Side-chain replacements in a nanobody against a GFA family protein

The target is a GFA family protein from Rhizobium rosettiformans. Its site spans several strands and loops and mixes hydrophobic with charged side chains. The binder is a 112-residue nanobody, numbered sequentially along its chain rather than by an antibody scheme. All structures here are computed, and every binding effect is a prediction, not a measurement.

Target sequence: MTKLSELQGVRRLRGGCMCGAVAYEITDRFLYAMNCHCSKCRRTTGSAFKPIAGVAVEDFAVTAGSEALFRHGDPEGIHDMHCRTCGSLIYSWIAENGSVKVHVPMGTLSDPPSMKPSMHIFVGSKASWYEILDDLPQFEEFPD

Starting binder: EVQLVESGGGLVQAGGSLRLSCVASGIISSSHALAWYRQPPGNERDWVATIFFKVANYADSVKGRFTVSRDNAKNTLYLQMNSLEPEDTATYYCWDYKNDIWGQGTLVTVSS

Co-folded model of the target and the binder:
Amino acid sequence: MTKLSELQGVRRLRGGCMCGAVAYEITDRFLYAMNCHCSKCRRTTGSAFKPIAGVAVEDFAVTAGSEALFRHGDPEGIHDMHCRTCGSLIYSWIAENGSVKVHVPMGTLSDPPSMKPSMHIFVGSKASWYEILDDLPQFEEFPD
Amino acid sequence: EVQLVESGGGLVQAGGSLRLSCVASGIISSSHALAWYRQPPGNERDWVATIFFKVANYADSVKGRFTVSRDNAKNTLYLQMNSLEPEDTATYYCWDYKNDIWGQGTLVTVSS
Repeated sequence: MTKLSELQGVRRLRGGCMCGAVAYEITDRFLYAMNCHCSKCRRTTGSAFKPIAGVAVEDFAVTAGSEALFRHGDPEGIHDMHCRTCGSLIYSWIAENGSVKVHVPMGTLSDPPSMKPSMHIFVGSKASWYEILDDLPQFEEFPD
Repeated sequence: EVQLVESGGGLVQAGGSLRLSCVASGIISSSHALAWYRQPPGNERDWVATIFFKVANYADSVKGRFTVSRDNAKNTLYLQMNSLEPEDTATYYCWDYKNDIWGQGTLVTVSS
């Protein structure tokens, strides 16, 4: 993002894929952080849930290896960007209702973020073999 | 054009309480995240609390002591700060994601 260096007093967080081919930076001012249990998030990560940091497009930038990204999904809508070499999910592009957000799987961050997940969403699709043991609010789909 | 104005800062002794307000000059909605940040003297801005719809999220250092809330009818975001400690000394800013704007800040000084 061309504006990351203009945000005086707001930390930048680094992240990337397992093999090092793709790197990104994200501003430590997440819109939200949450654990998504929907079936798509489980399948694209191979995990019980996807821990999501939601940020504005201008707060996210691929800093190296953009040519190593592989897109799965609708180029003009919702899609996932993976490292083509190691498979790591780097970010998801969430274009809907005339706005765009970037979802970063928090497991790819190298620097600790200030915000941690505050809720579980799409618990109606939760993996049957996983038990939520924290006391965070749970929503069958999305909070109203 | 939306503007944010923080108020409620001041000098308080350790253990005391303050309530900060952030008044928006335009419409804010519950579907957009609103947040409090603070900048200790000589340091970067640190995240304090965010409210997204009805769900509040807090930095570990303030959990149990600070409460964020909003009153959409008054276009106002609040931060109730209890059990203040000298480490809470900072300029406190509110942030509106939708308009990507910050307030001017309000200084909180906690003396021992």

In the starting model, the binder's CDR2 lies against target Y32, M115, M119, F139 and F142. CDR3 meets target R29, L31 and A56, while the framework reaches target G9 to R11 and S114 to K116. Each mutant is made from, and compared with, the best design so far, called the incumbent. Replacements are always in the binder.

1. As for T50Y/Y97Q, the binder is predicted to end up binding far worse. In the starting design, T50 in CDR2 rests on target M115, and Y97 in CDR3 covers target L31 and A56. The mutant has no reliable placement on the target. Tyrosine may be too bulky beside M115, but the two replacements cannot be judged separately.

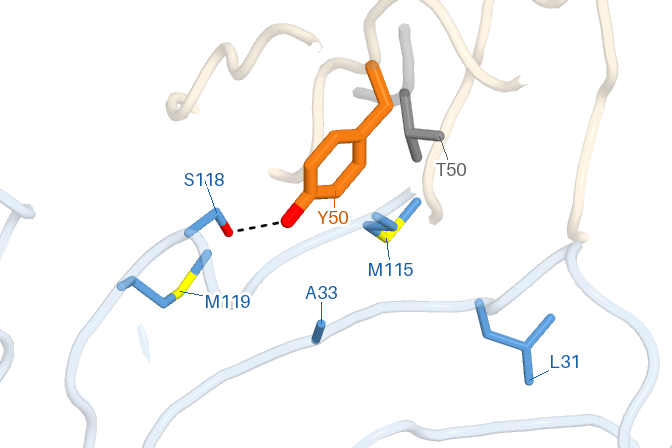
T50Y near target L31, M115 and M119, with the old side chain gray, the new one orange and target residues blue. Only one of the repeated predictions is pictured each time, with dashes for its possible hydrogen bonds; the discussion ignores those that don't recur across predictions.

2. T50S/F52P/Y97V/D100Y strongly disfavors predicted binding. Besides altering positions 50 and 97, it removes the F52 ring from target Y32 and F142 and the D100 salt bridge to target R29. Proline also constrains the CDR2 backbone. The model finds no convincing complex, and any of the four could contribute.

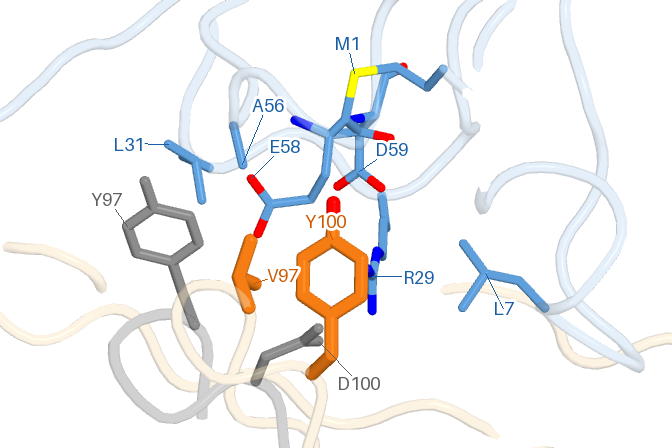
D100Y and Y97V with target R29, L31, A56, E58 and D59.

3. Once F52L/V55S/W95K/D100V is considered, binding is expected to fall sharply relative to the incumbent. V55 in CDR2 normally contacts target M119 and F139, and W95 in CDR3 lies against target R29 and L31. No dependable pose remains. Losing hydrophobic surface in both loops and putting a lysine beside R29 are plausible costs, though neither is isolated.

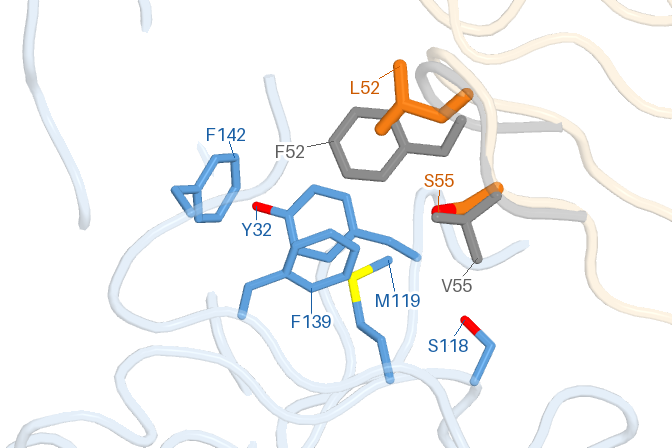
V55S and F52L with target Y32, M119, F139 and F142.

4. With Y97L/D100G, the binder is predicted to bind much more weakly. Leucine changes the shape presented to target L31 and A56. Glycine gives up the salt bridge to target R29 and may loosen CDR3. The mutant's position on the target is uncertain, so the contacts do not identify the cause.

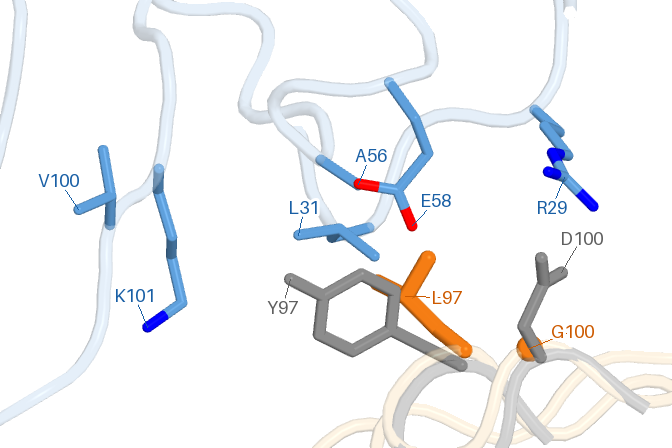
Y97L and D100G with target R29, L31, A56 and E58.

5. N57S in CDR2 has a roughly neutral influence on predicted binding. Asparagine hydrogen-bonds to the backbone of target K116 and touches target S118, whereas the shorter serine only grazes S118. Binder F52 and F53 pick up contacts with target M34 and P143, respectively, which may offset the loss. The starting design remains the incumbent.

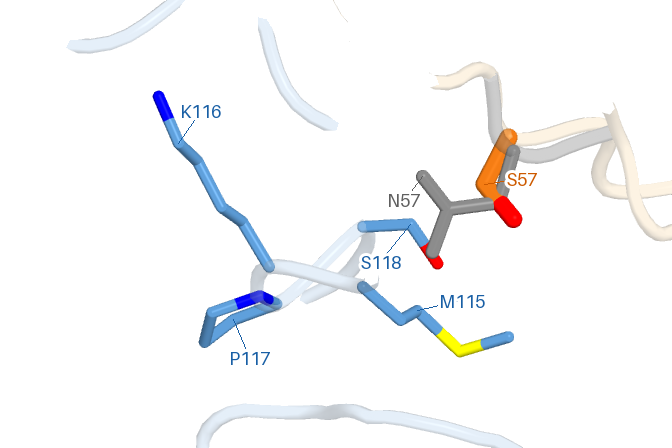
N57S beside target K116 and S118.

6. With D100R, binding is expected to increase relative to the incumbent. Aspartate pairs with target R29 but sits close to the like charge of target E58. Arginine lies along E58 and forms a salt bridge with target D59, although it is now near the positive R29. The long cationic side chain seems a better match for this acidic loop.

Elsewhere, binder Y97 gains contact with target R29 and a hydrogen bond to the target F30 backbone, and binder N57 gains one to target S118. Binder E44, T50 and W95 lose touch with target G9, M115 and L31, respectively. D100R is carried forward.

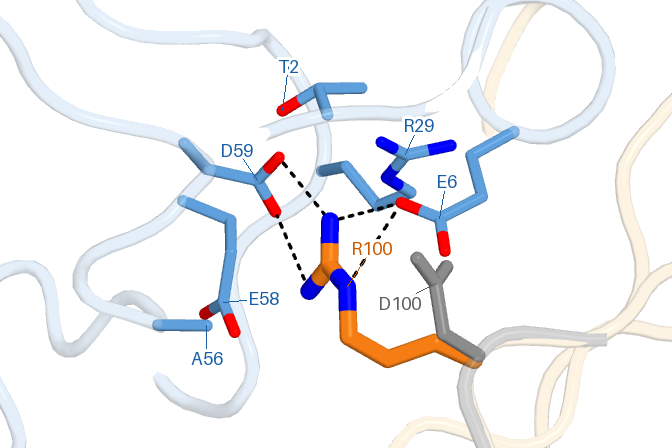
D100R among target R29, E58 and D59.

7. As for F52L/W95N, predicted binding ends up far weaker. In the incumbent, F52 meets target Y32 and F142, while W95 lies against target E6 and R29. Both broad aromatic faces give way to smaller side chains, and no credible pose results. Either loss might be enough.

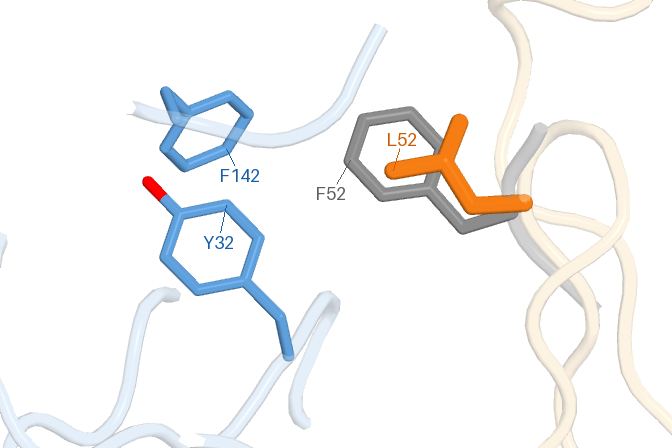
F52L beside target Y32 and F142.

8. W95Y in CDR3 strongly disfavors modelled binding. Tyrosine keeps the contact with target R29 but no longer reaches target E6. This single replacement suggests that the larger tryptophan ring matters, though one lost contact hardly explains so large a drop.

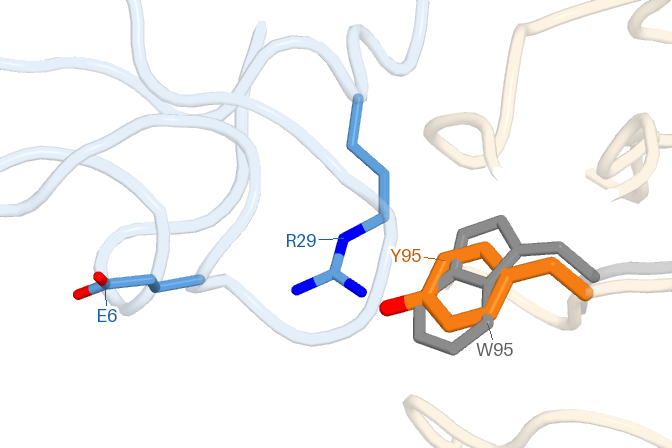
W95Y beside target E6 and R29.

9. Once A33G/F53D/N57Y/Y97M is considered, binding is expected to drop far below the incumbent's. A33 in CDR1 touches target L31, F53 in CDR2 touches target D144, and N57 and Y97 both hydrogen-bond to the target backbone. The mutant cannot be placed reliably. Aspartate at 53 could repel D144, and tyrosine at 57 could crowd target S118, but these remain guesses.

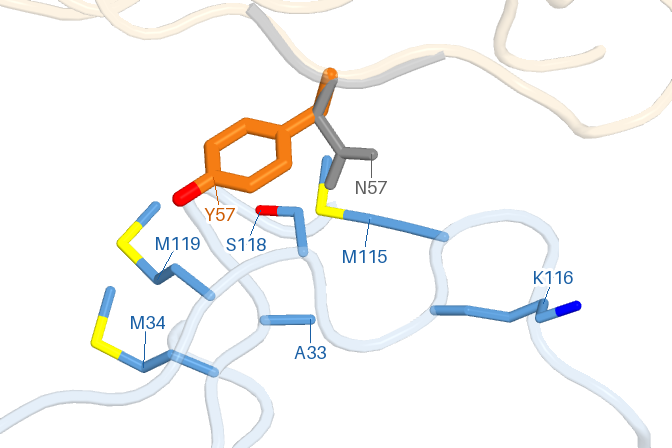
N57Y near target M115, K116 and S118.

10. With A33L/R100K, the binder is predicted to bind far worse. Leucine adds bulk where alanine already meets target L31. Lysine keeps the positive charge near target E58 and D59 but lacks arginine's flat, multiply hydrogen-bonding tip. With no trustworthy complex, crowding and poorer charge pairing cannot be told apart.

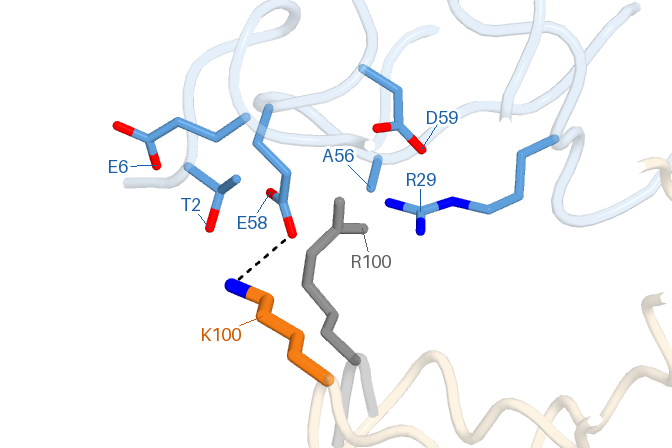
R100K with target R29, E58 and D59.

11. F52V in CDR2 heavily disfavors predicted binding, and the model no longer settles on a pose. Valine is hydrophobic but probably too short to span target Y32 and F142 as phenylalanine does. This isolates a large cost at position 52 and fits the earlier mutants carrying leucine or proline there.

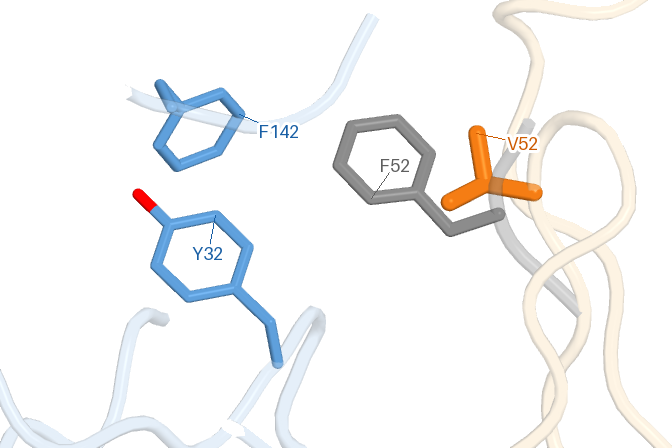
F52V beside target Y32 and F142.

12. For F53M/N57S, binding is expected to decrease greatly. The replacements remove the ring beside target D144 and the asparagine that hydrogen-bonds to target K116 and S118. No reliable pose emerges. N57S alone was neutral in the starting design, which casts suspicion on methionine, but the background has since changed.

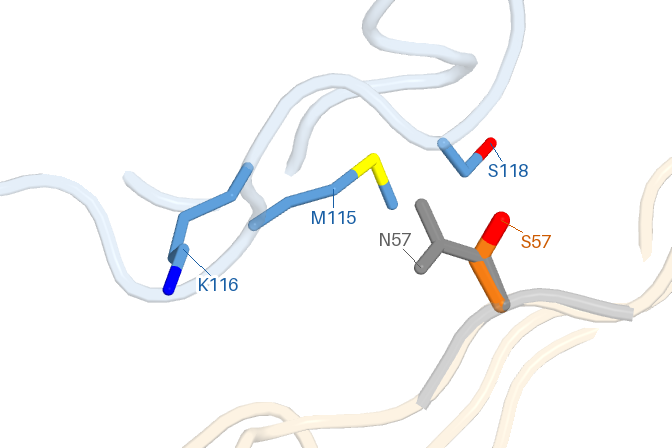
N57S with target M115, K116 and S118.

13. As for A33S/F53K, the binder ends up with better predicted binding. Serine keeps alanine's contact with target L31. Where phenylalanine touches only target D144, lysine runs along F142, P143 and D144. Its charge plausibly suits this acidic end of the target chain, although no salt bridge appears.

Binder T50 regains target M115 and F52 adds target L31, while N57 loses its hydrogen bond to target S118. Neither replacement is tested alone, and both enter the incumbent.

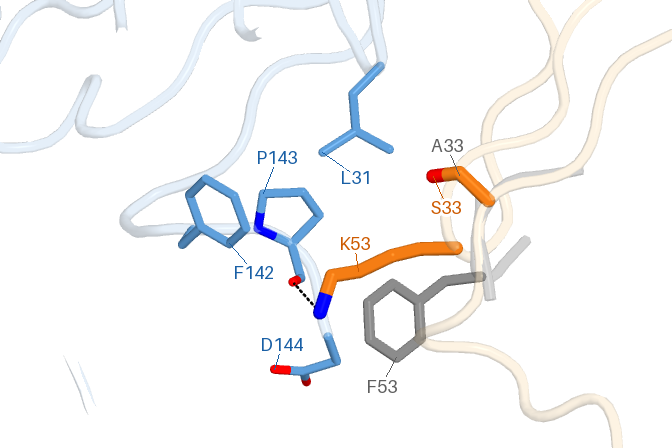
F53K and A33S with target L31, F142, P143 and D144.

14. F52Y in CDR2 has little influence on predicted binding. Tyrosine keeps the contacts with target L31 and Y32, but both it and binder K53 lose target F142. An aromatic ring appears sufficient here, with no evident benefit from the hydroxyl. The incumbent keeps F52.

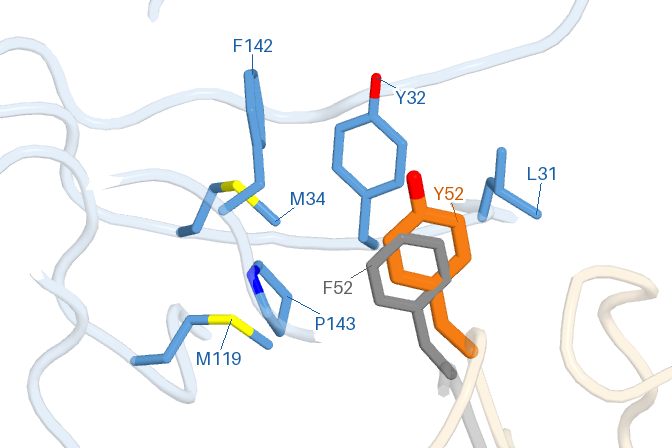
F52Y with target L31, Y32 and F142.

15. Once S33G/N57S/Y97D/K98E is considered, binding is expected to rise above the incumbent's. Glycine only brushes target L31. S57 trades the hydrogen bond to the target K116 backbone for one to target S118. D97 still touches L31 but gives up tyrosine's contacts with target R29 and F30, and sits near the like charge of target D59. Position 98, in CDR3, has no steady target contact before or after.

Binder R100 also loses its salt bridge to target E6 and its contact with target E58, and binder R45 loses side-by-side packing with target Q8. These mostly subtractive changes do not explain the gain, and no single replacement earns the credit. All four are kept.

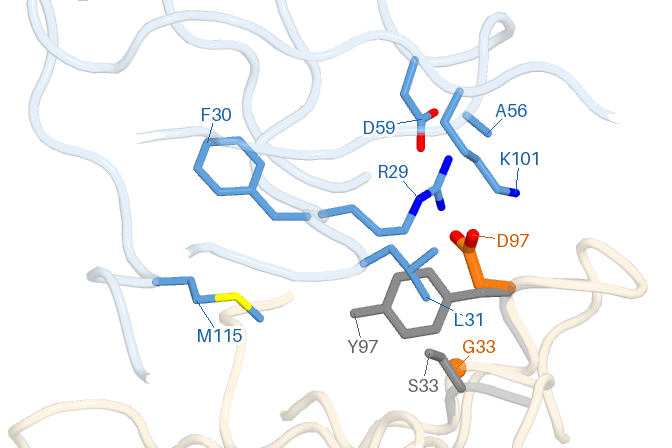
Y97D and S33G with target R29, F30, L31 and D59.

The best design overall is mutant 15. It differs from the start by A33G/F53K/N57S/Y97D/K98E/D100R and is predicted to bind far better, with a confidently modelled interface.

Final binder: EVQLVESGGGLVQAGGSLRLSCVASGIISSSHGLAWYRQPPGNERDWVATIFKKVASYADSVKGRFTVSRDNAKNTLYLQMNSLEPEDTATYYCWDDENRIWGQGTLVTVSS

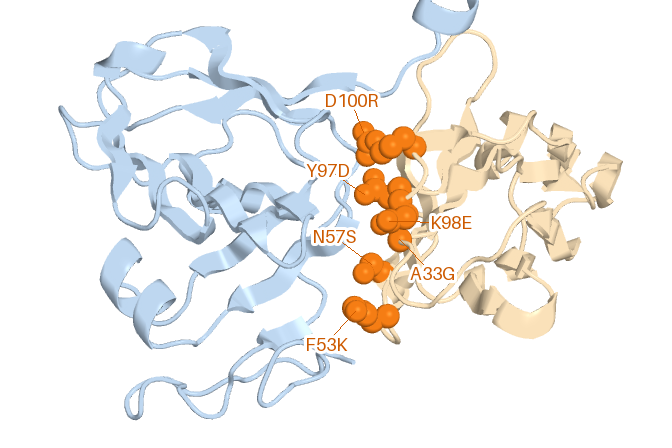
The final complex, with the target pale blue, the binder pale orange and side chains that differ from the start as orange spheres.

Against this target, the predictions favor an aromatic ring at binder position 52, facing target L31, Y32 and F142, and tryptophan at 95, against target R29. They favor arginine at 100, paired with target D59. Lysine at 53 appears to suit target D144, though that evidence comes from a double mutant. Small residues are tolerated at 33 and 57, and position 97 need not be aromatic in the final combination.

The final model also retains binder T50 on target M115 and V55 on target M119 and F139. Its framework contributes Y37 and W102 against target V10 and R29, W47 against target S114 and M115, R45 hydrogen-bonded to the backbone of target Q8 and G9, and D60 paired with target K116. None of these is tested individually.

The predictions argue most clearly against valine at 52 and tyrosine at 95, and so against shrinking either side chain. More tentatively, since these appear only in combinations, they disfavor added bulk at 33, 50 or 57 and an acid at 53.